# Nanobody variants against ribosomal protein bS16

The nanobody covers two helical stretches, a short strand and the C-terminal tail of small ribosomal subunit protein bS16 from Xylella fastidiosa. All structures and outcomes here come from computation, with no affinity measured.

Target sequence: MVKIRLTRGGAKKRPFYQIIVTDSRNKRDGRNIERVGHYNPVAQGAESRVVLNMARVEHWVRNGAQLTDKVRSLLKEVSKTQATAA

Starting nanobody: QGQLVESGGGLVQPGGSLRLSCADAGDTSSLSFMAWYRQAPGKERELVARIIGLGITYYADFVKGRFTISRDNAKSTLYLQMNSLKPEDTAMYYCARERYIPGRTITAYWGQGTRVTVSA

Backbone model:
Amino acid sequence: MVKIRLTRGGAKKRPFYQIIVTDSRNKRDGRNIERVGHYNPVAQGAESRVVLNMARVEHWVRNGAQLTDKVRSLLKEVSKTQATAA
Amino acid sequence: QGQLVESGGGLVQPGGSLRLSCADAGDTSSLSFMAWYRQAPGKERELVARIIGLGITYYADFVKGRFTISRDNAKSTLYLQMNSLKPEDTAMYYCARERYIPGRTITAYWGQGTRVTVSA
């Protein structure tokens, strides 16, 4: 089953997550197919909390990838993003 | 070239319902965030509801469960079902196609708007 999930990469008190596409059908749990973004829960100033390549996320979802609850929550946060006038 | 055409506005009594439609001609990108905005006279344009290509939705706090955004991919049409309408919902309603850039969105296209008037 292909999933889009978080994997923690930060150390000590600085959590930092990669948003990755994995395939649980292979012999190893969590084989990383593609990184599609990151999540920095402690982002400050000019740092972005959520960075997503929406084209890649949509591609995988159209091809049957499942979203974990945490990734779905981040997409909800993205959907709240303030619009800038064109 | 993208073009958005809104319809479905009109005059309705308080408590009534309207369904707004937005035909999305031209741009077939699956990356689209689609949104409804509104602007009352003398006020700034404000986000009402947004849907992203994954079916995840967002509603402004003033909606309070009264409106539902939806998308019919077969018809390339965005909808806003508006129930329990109040006089303060009176505004020009605009459909928008948006692109996501980390930390913000950029509106690629606006429609011309459809007027909703809620009065006794």
């Amino acid at each position: 089953m292909v999933k889009i999930r978080l994997t923690r990469g930060g150390a000590k008190k600085r959590p930092f997550y990669q948003i990755i596409v994995t395939d649980s059908r292979n012999k190893r749990d969590g084989r990383n197919i593609e990184r599609v973004g990151h999540y920095n829960p402690v982002a400050q100033g000019a740092e972005s909390r959520v960075v997503l390549n929406m084209a890649r996320v949509e591609h995988w979802v159209r091809n049957g990838a499942q979203l974990t609850d945490k990734v779905r929550s981040l997409l909800k946060e993205v959907s709240k993003t303030q619009a800038t006038a064109a | 070239q993208g073009q958005l055409v809104e319809s479905g506005g009109g005059l309705v009594q308080p408590g009534g319902s309207l369904r707004l439609s937005c035909a999305d001609a031209g741009d077939t990108s699956s990356l689209s965030f689609m949104a409804w905005y509104r602007q009352a006279p003398g006020k700034e344009r404000e986000l009402v509801a947004r849907i992203i290509g994954l079916g995840i939705t967002y509603y402004a706090d003033f909606v309070k469960g009264r409106f539902t955004i939806s998308r019919d991919n077969a018809k390339s049409t965005l909808y806003l079902q508006m129930n329990s309408l109040k006089p303060e919902d009176t505004a020009m309603y605009y459909c928008a196609r948006e692109r996501y850039i980390p930390g913000r969105t950029i509106t690629a296209y606006w429609g011309q708007g459809t007027r909703v008037t809620v009065s006794a």

Numbering is sequential along each chain and follows no antibody scheme. Replacements are always in the binder, and the parent is the best design so far.

## Mutant 1: T57N, E98R

T57N with E98R reduces predicted binding. In the parent, the backbone of CDR2 T57 hydrogen-bonds to target K76, while CDR3 E98 grazes target A83. The mutant cannot be placed reliably, leaving the cause open.

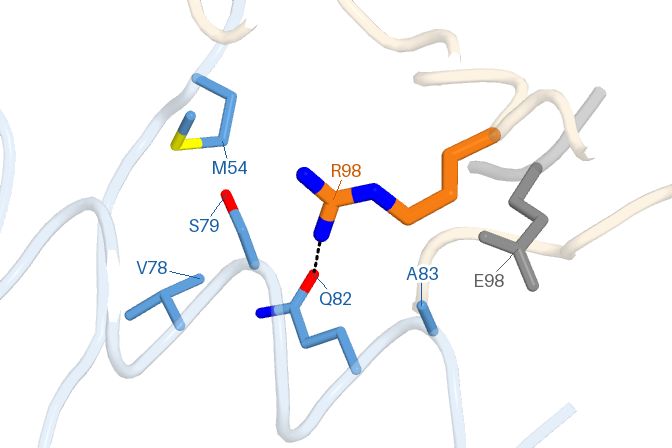
E98R near target V78, Q82 and A83, with the old side chain gray, the new one orange and target residues blue. In every panel, a dashed line is a polar contact in that particular model; some don't hold up in repeat predictions, and the text doesn't count them.

## Mutant 2: Y58L, G103N

The predicted effect of Y58L with G103N is negative. CDR2 Y58 rests against target S79 and K80, whereas CDR3 G103 only brushes target T81. Losing the ring may matter, but there is no dependable model of the new contacts.

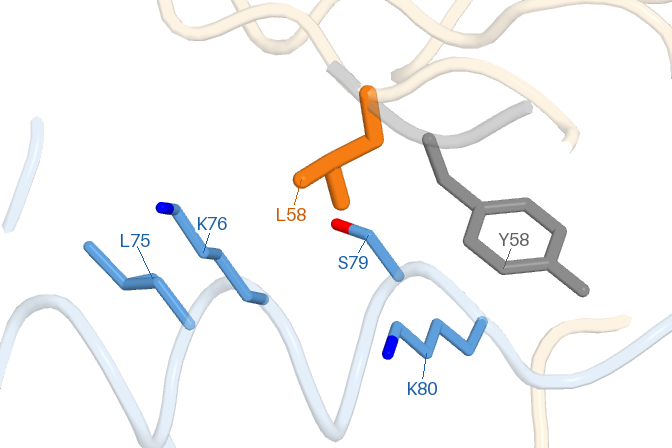
Y58L beside target L75, K76, S79 and K80.

## Mutant 3: Y58R

Y58R alone is predicted to destabilize the complex. Its binding geometry is uncertain, but both replacements at this position fit a preference for a flat aromatic face against target S79 and K80.

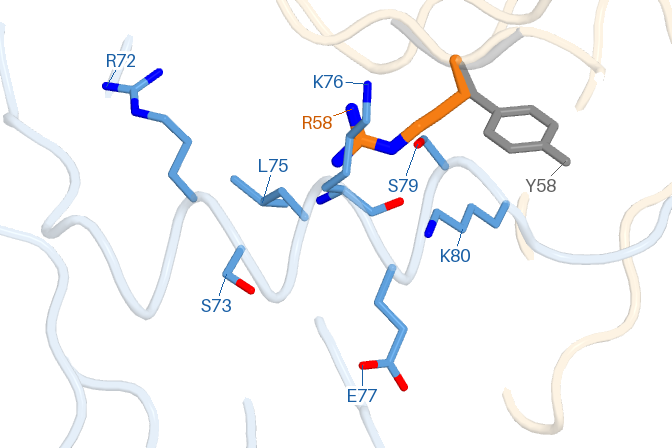
Y58R laid onto the parent's pose, near target K76, S79 and K80.

## Mutant 4: L31G, T105I

L31G with T105I improves predicted binding, and this mutant becomes the parent. CDR1 position 31 trades packing against target A55 for a backbone hydrogen bond to target E58. In CDR3, I105 keeps the contact with target T81 and the backbone pairing with T84, loses that with Q82, and adds packing against A83.

Binder Y100 also gains target L52, while binder L54 loses target L75. Glycine's flexibility or isoleucine's larger nonpolar surface could explain the gain.

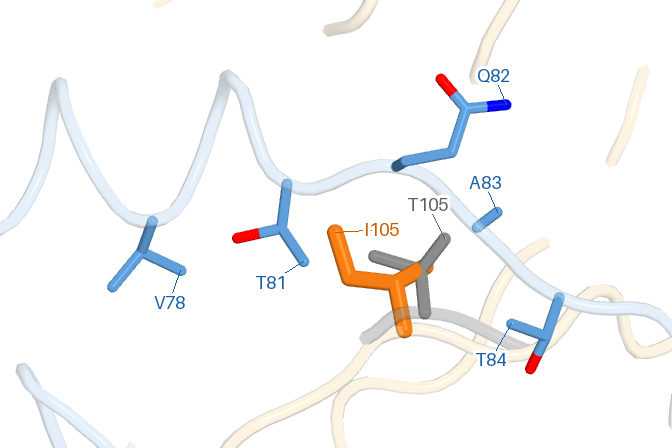
T105I beside target T81, Q82, A83 and T84.

## Mutant 5: G31W, L54R

Predicted binding is reduced by G31W with L54R. The tryptophan spreads across target M54, V57, E58, V61 and L75. However, R54 gives up leucine's packing against target E58 and V61 without finding a steady partner, and binder T57 loses its bond to target K76. These CDR2 losses may outweigh the added surface.

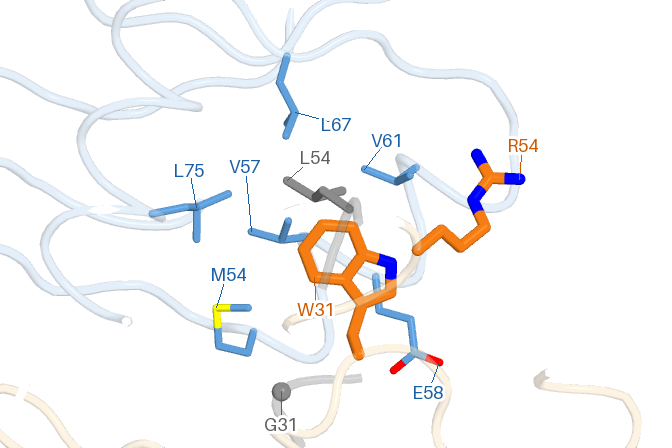
G31W and L54R near target M54, E58 and V61, with the parent laid onto the new pose.

## Mutant 6: Y100V, I106L

Y100V with I106L has a strongly negative predicted effect. The parent's Y100 lies against target L52, M54 and V78, while I106 hardly reaches target T84. No reliable pose emerges, but valine is plausibly too short for the hydrophobic patch that tyrosine covers.

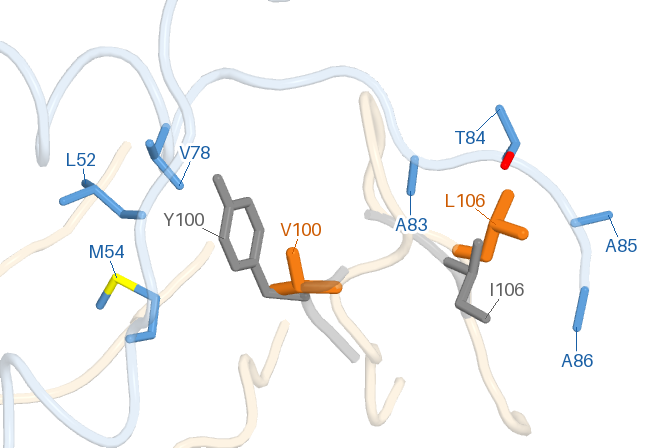
Y100V and I106L laid onto the parent's pose, near target L52, M54, V78 and T84.

## Mutant 7: E98L, I105Q

E98L and I105Q together greatly reduce predicted binding. E98 is peripheral in the parent, whereas I105 sits against target T81 and A83. Polar glutamine may suit that spot poorly, though the mutant's placement is uncertain and E98L may contribute.

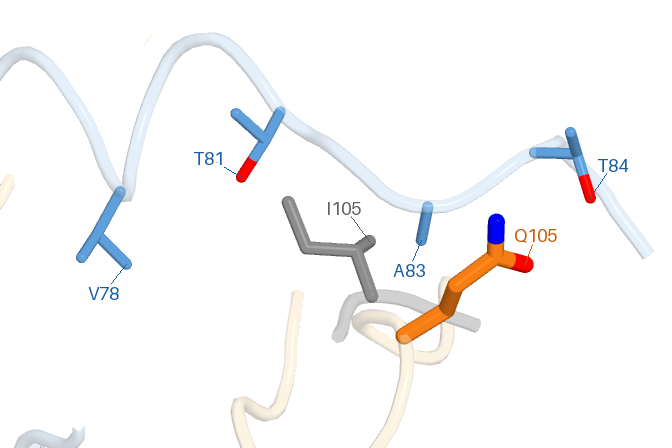
I105Q near target V78, T81, A83 and T84.

## Mutant 8: R50S, L54N

R50S with L54N is predicted to destabilize the complex severely. In the parent, R50 hydrogen-bonds to the backbone of target S79 and T81, and L54 meets target E58 and V61. With no trustworthy pose, the inference is that serine lacks arginine's reach, asparagine lacks leucine's nonpolar surface, or both matter.

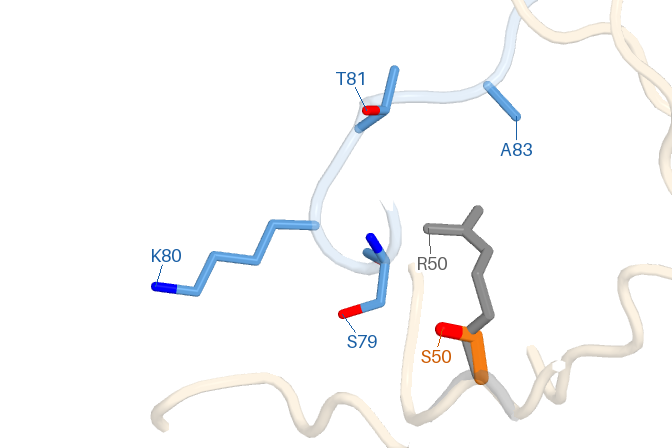
R50S laid onto the parent's pose, near target S79, K80 and T81.

## Mutant 9: P102G

P102G is predicted to stabilize the complex and is carried forward. Proline's packing against target V51 gives way to a backbone hydrogen bond with target S48. Glycine frees the backbone and restores an amide hydrogen, which may help CDR3 settle against this target loop.

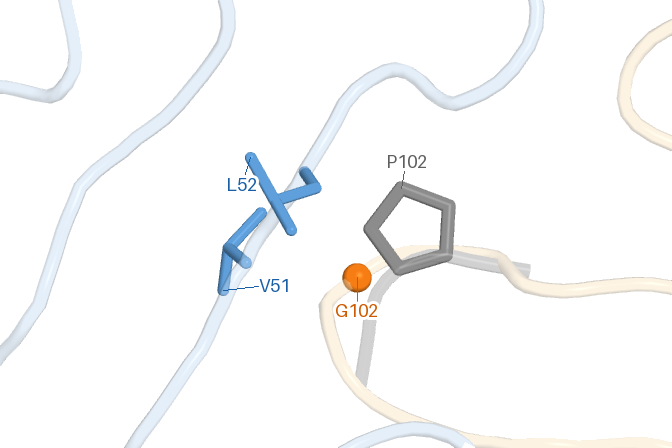
P102G beside target V51 and L52.

## Mutant 10: L54W, I56D

With L54W and I56D, predicted binding is reduced. W54 retains target E58 and V61 and adds M54, V57 and L75, while the binder's G53 backbone gains a bond to target R62. But D56 abandons isoleucine's packing against target L75 and K76 and only skims R72. Binder I52 also loses target S79, and binder T57 its bond to target K76. A charge at a nonpolar contact, or displacement by the bulky ring, could be responsible.

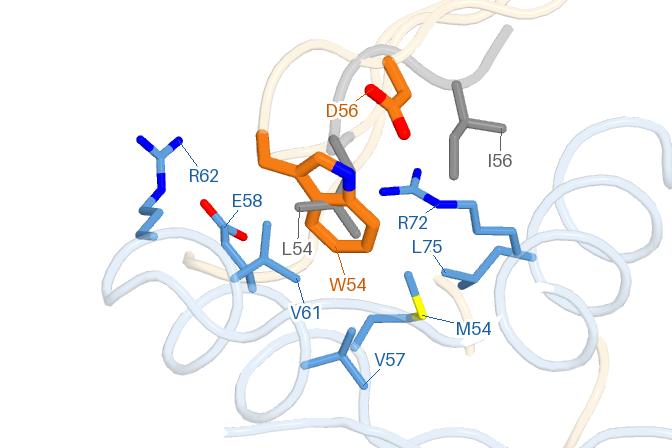
L54W and I56D among target E58, V61, R72 and L75.

## Mutant 11: I105K

I105K alone sharply reduces predicted binding. Lysine keeps only a faint contact with target T81, losing the packing against A83 and the backbone pairing with T84. Binder G102, I106 and T107 also lose their respective contacts with target S48, A86 and T84. A compact, uncharged residue here seems to support much of CDR3.

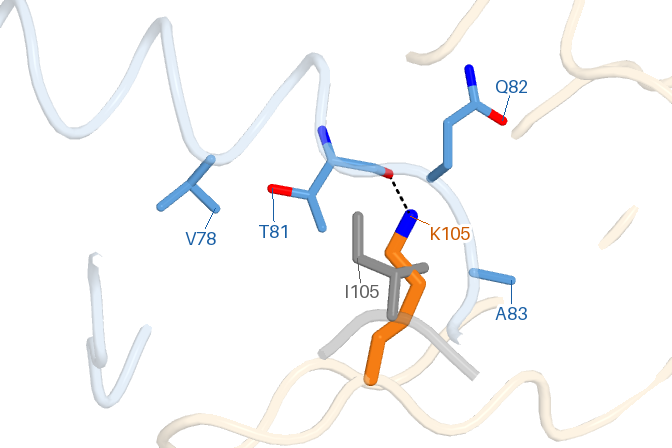
I105K near target V78, T81, Q82 and A83.

## Mutant 12: I52L, T57A

I52L with T57A leaves predicted binding unchanged, so the parent stays. The leucine keeps target S79 but loses V78. A57 still hydrogen-bonds to target K76, as a bond made through the backbone need not depend on threonine's side chain.

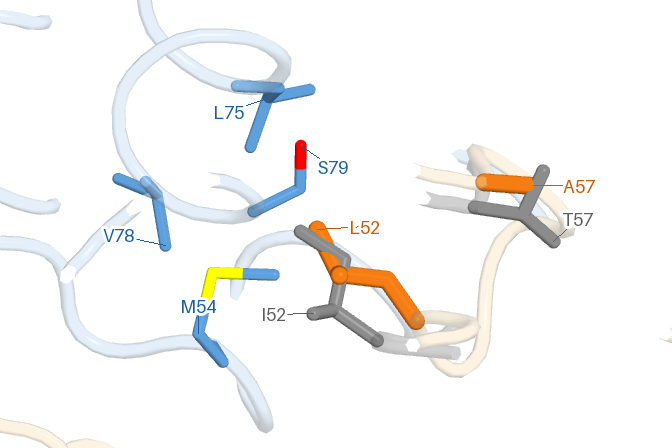
I52L and T57A with target M54, L75, V78 and S79.

## Mutant 13: F33I

For F33I, the predicted effect is negative. The CDR1 phenylalanine lies against target M54 and V78, whereas isoleucine makes no lasting contact. Binder I52 picks up target M54 and binder Y100 picks up target V51, apparently without making up for the ring.

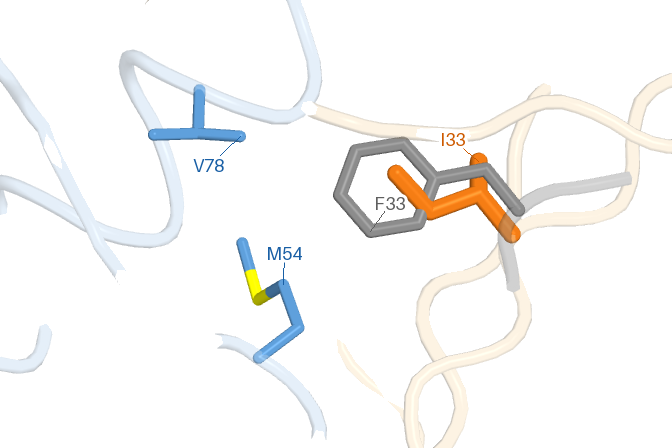
F33I beside target M54 and V78.

## Mutant 14: S30T

S30T is neutral for predicted binding and is not kept. Serine only grazes target A55 and E58, and threonine adds an equally light touch on R62. An extra methyl group probably buries little at this edge.

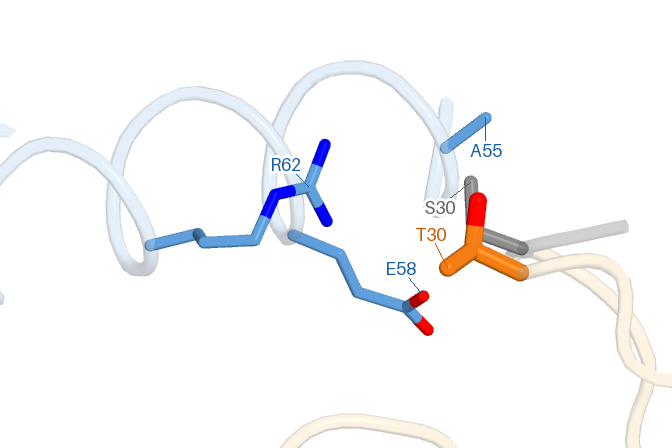
S30T near target A55, E58 and R62.

## Mutant 15: Y100E, I105V

Predicted binding is greatly reduced by Y100E with I105V. V105 preserves isoleucine's contacts. E100, however, loses tyrosine's hydrogen bond to the target V50 backbone and its packing against target L52, M54 and V78. A carboxylate facing this hydrophobic patch is the likelier cause, although it is not tested alone.

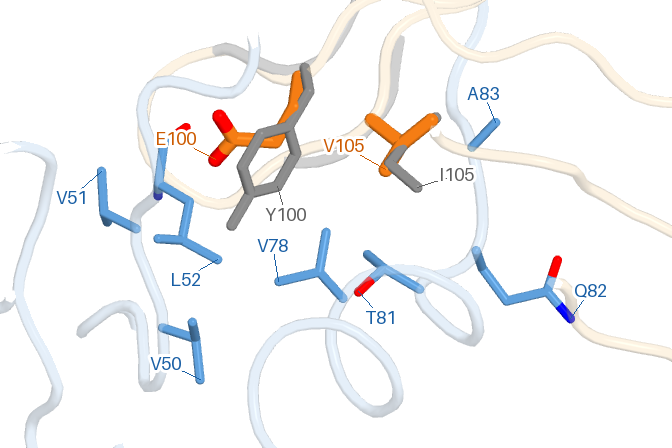
Y100E and I105V with target V50, L52, V78, T81 and A83.

## Mutant 16: I52T, T107V

I52T with T107V has a positive predicted effect, and both pass into the parent. T52 keeps target S79 but releases V78. V107 loses the backbone pairing with target T84 and only brushes the tail. Binder L54 regains target L75, which may reflect better seating of CDR2, but the contacts do not clearly explain the gain.

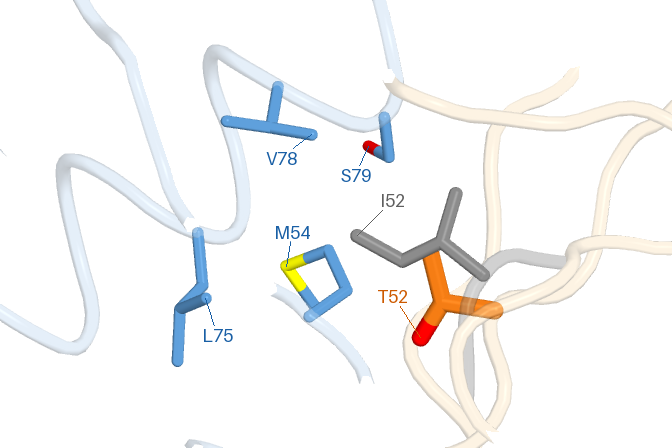
I52T near target M54, L75, V78 and S79.

## Mutant 17: G53I

Predicted binding is unchanged by G53I, and glycine stays. Where glycine scarcely meets target E58, isoleucine packs against target M54, V57 and E58. Binder S30 gains a hydrogen bond to target E58, but binder L54 loses target L75, so the changes may cancel.

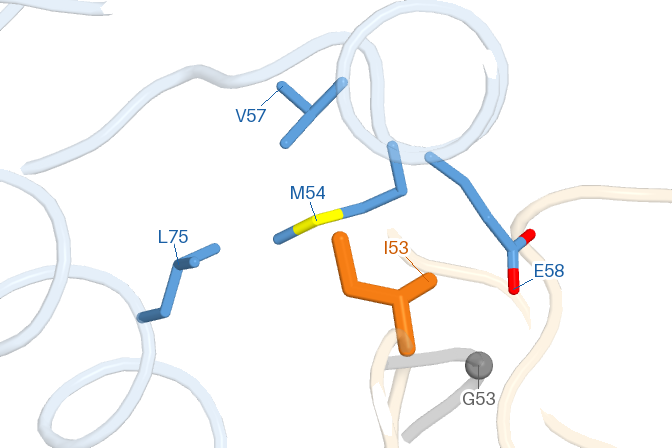
G53I beside target M54, V57, E58 and L75.

## Mutant 18: G53K, I106L

G53K with I106L is predicted to destabilize the complex strongly. K53 gains packing against target E58, but L106 loses isoleucine's contact with target A86 and merely grazes T84. Binder T52 also loses target S79. Both mutants containing I106L fare very poorly, hinting that side-chain shape matters there, but neither isolates it.

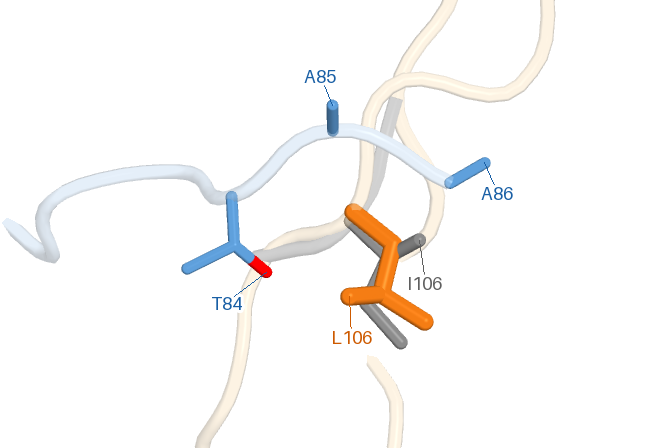
I106L near target T84, A85 and A86.

## The design with L31G, I52T, P102G, T105I and T107V

Mutant 16 ranks highest overall. Its predicted binding is greatly improved over the start, and its interface is modelled with confidence.

Final nanobody: QGQLVESGGGLVQPGGSLRLSCADAGDTSSGSFMAWYRQAPGKERELVARITGLGITYYADFVKGRFTISRDNAKSTLYLQMNSLKPEDTAMYYCARERYIGGRIIVAYWGQGTRVTVSA

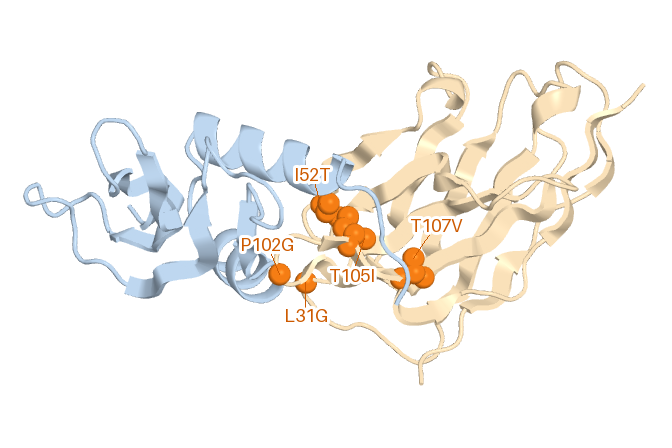
The whole final complex, with the target pale blue, the binder pale orange and side chains that differ from the start as orange spheres.

## What bS16 wants from a binder

The predictions favor aromatic rings over the hydrophobic patch: binder F33 and Y100 share target M54 and V78, and Y100 also reaches target L52 and the V50 backbone. Along the helices, they favor aliphatic binder L54 and I56 around target L75, aromatic Y58 against target S79 and K80, and R50 bonding to the target backbone. Evidence for binder positions 50, 54, 56 and 100 comes only from paired replacements.

At the tail, the models favor binder I105 against target T81 and A83, with its backbone paired to T84, and binder I106 against target A86. Glycine suits binder position 102, while G31, T52 and V107 are supported only as members of pairs. Binder positions 30, 53 and 57 tolerate threonine, isoleucine and alanine, respectively.

The predictions argue against removing the interface rings or placing charges on the nonpolar contacts. Extra bulk brings no predicted gain in these variants, where it comes with the loss of existing CDR2 contacts.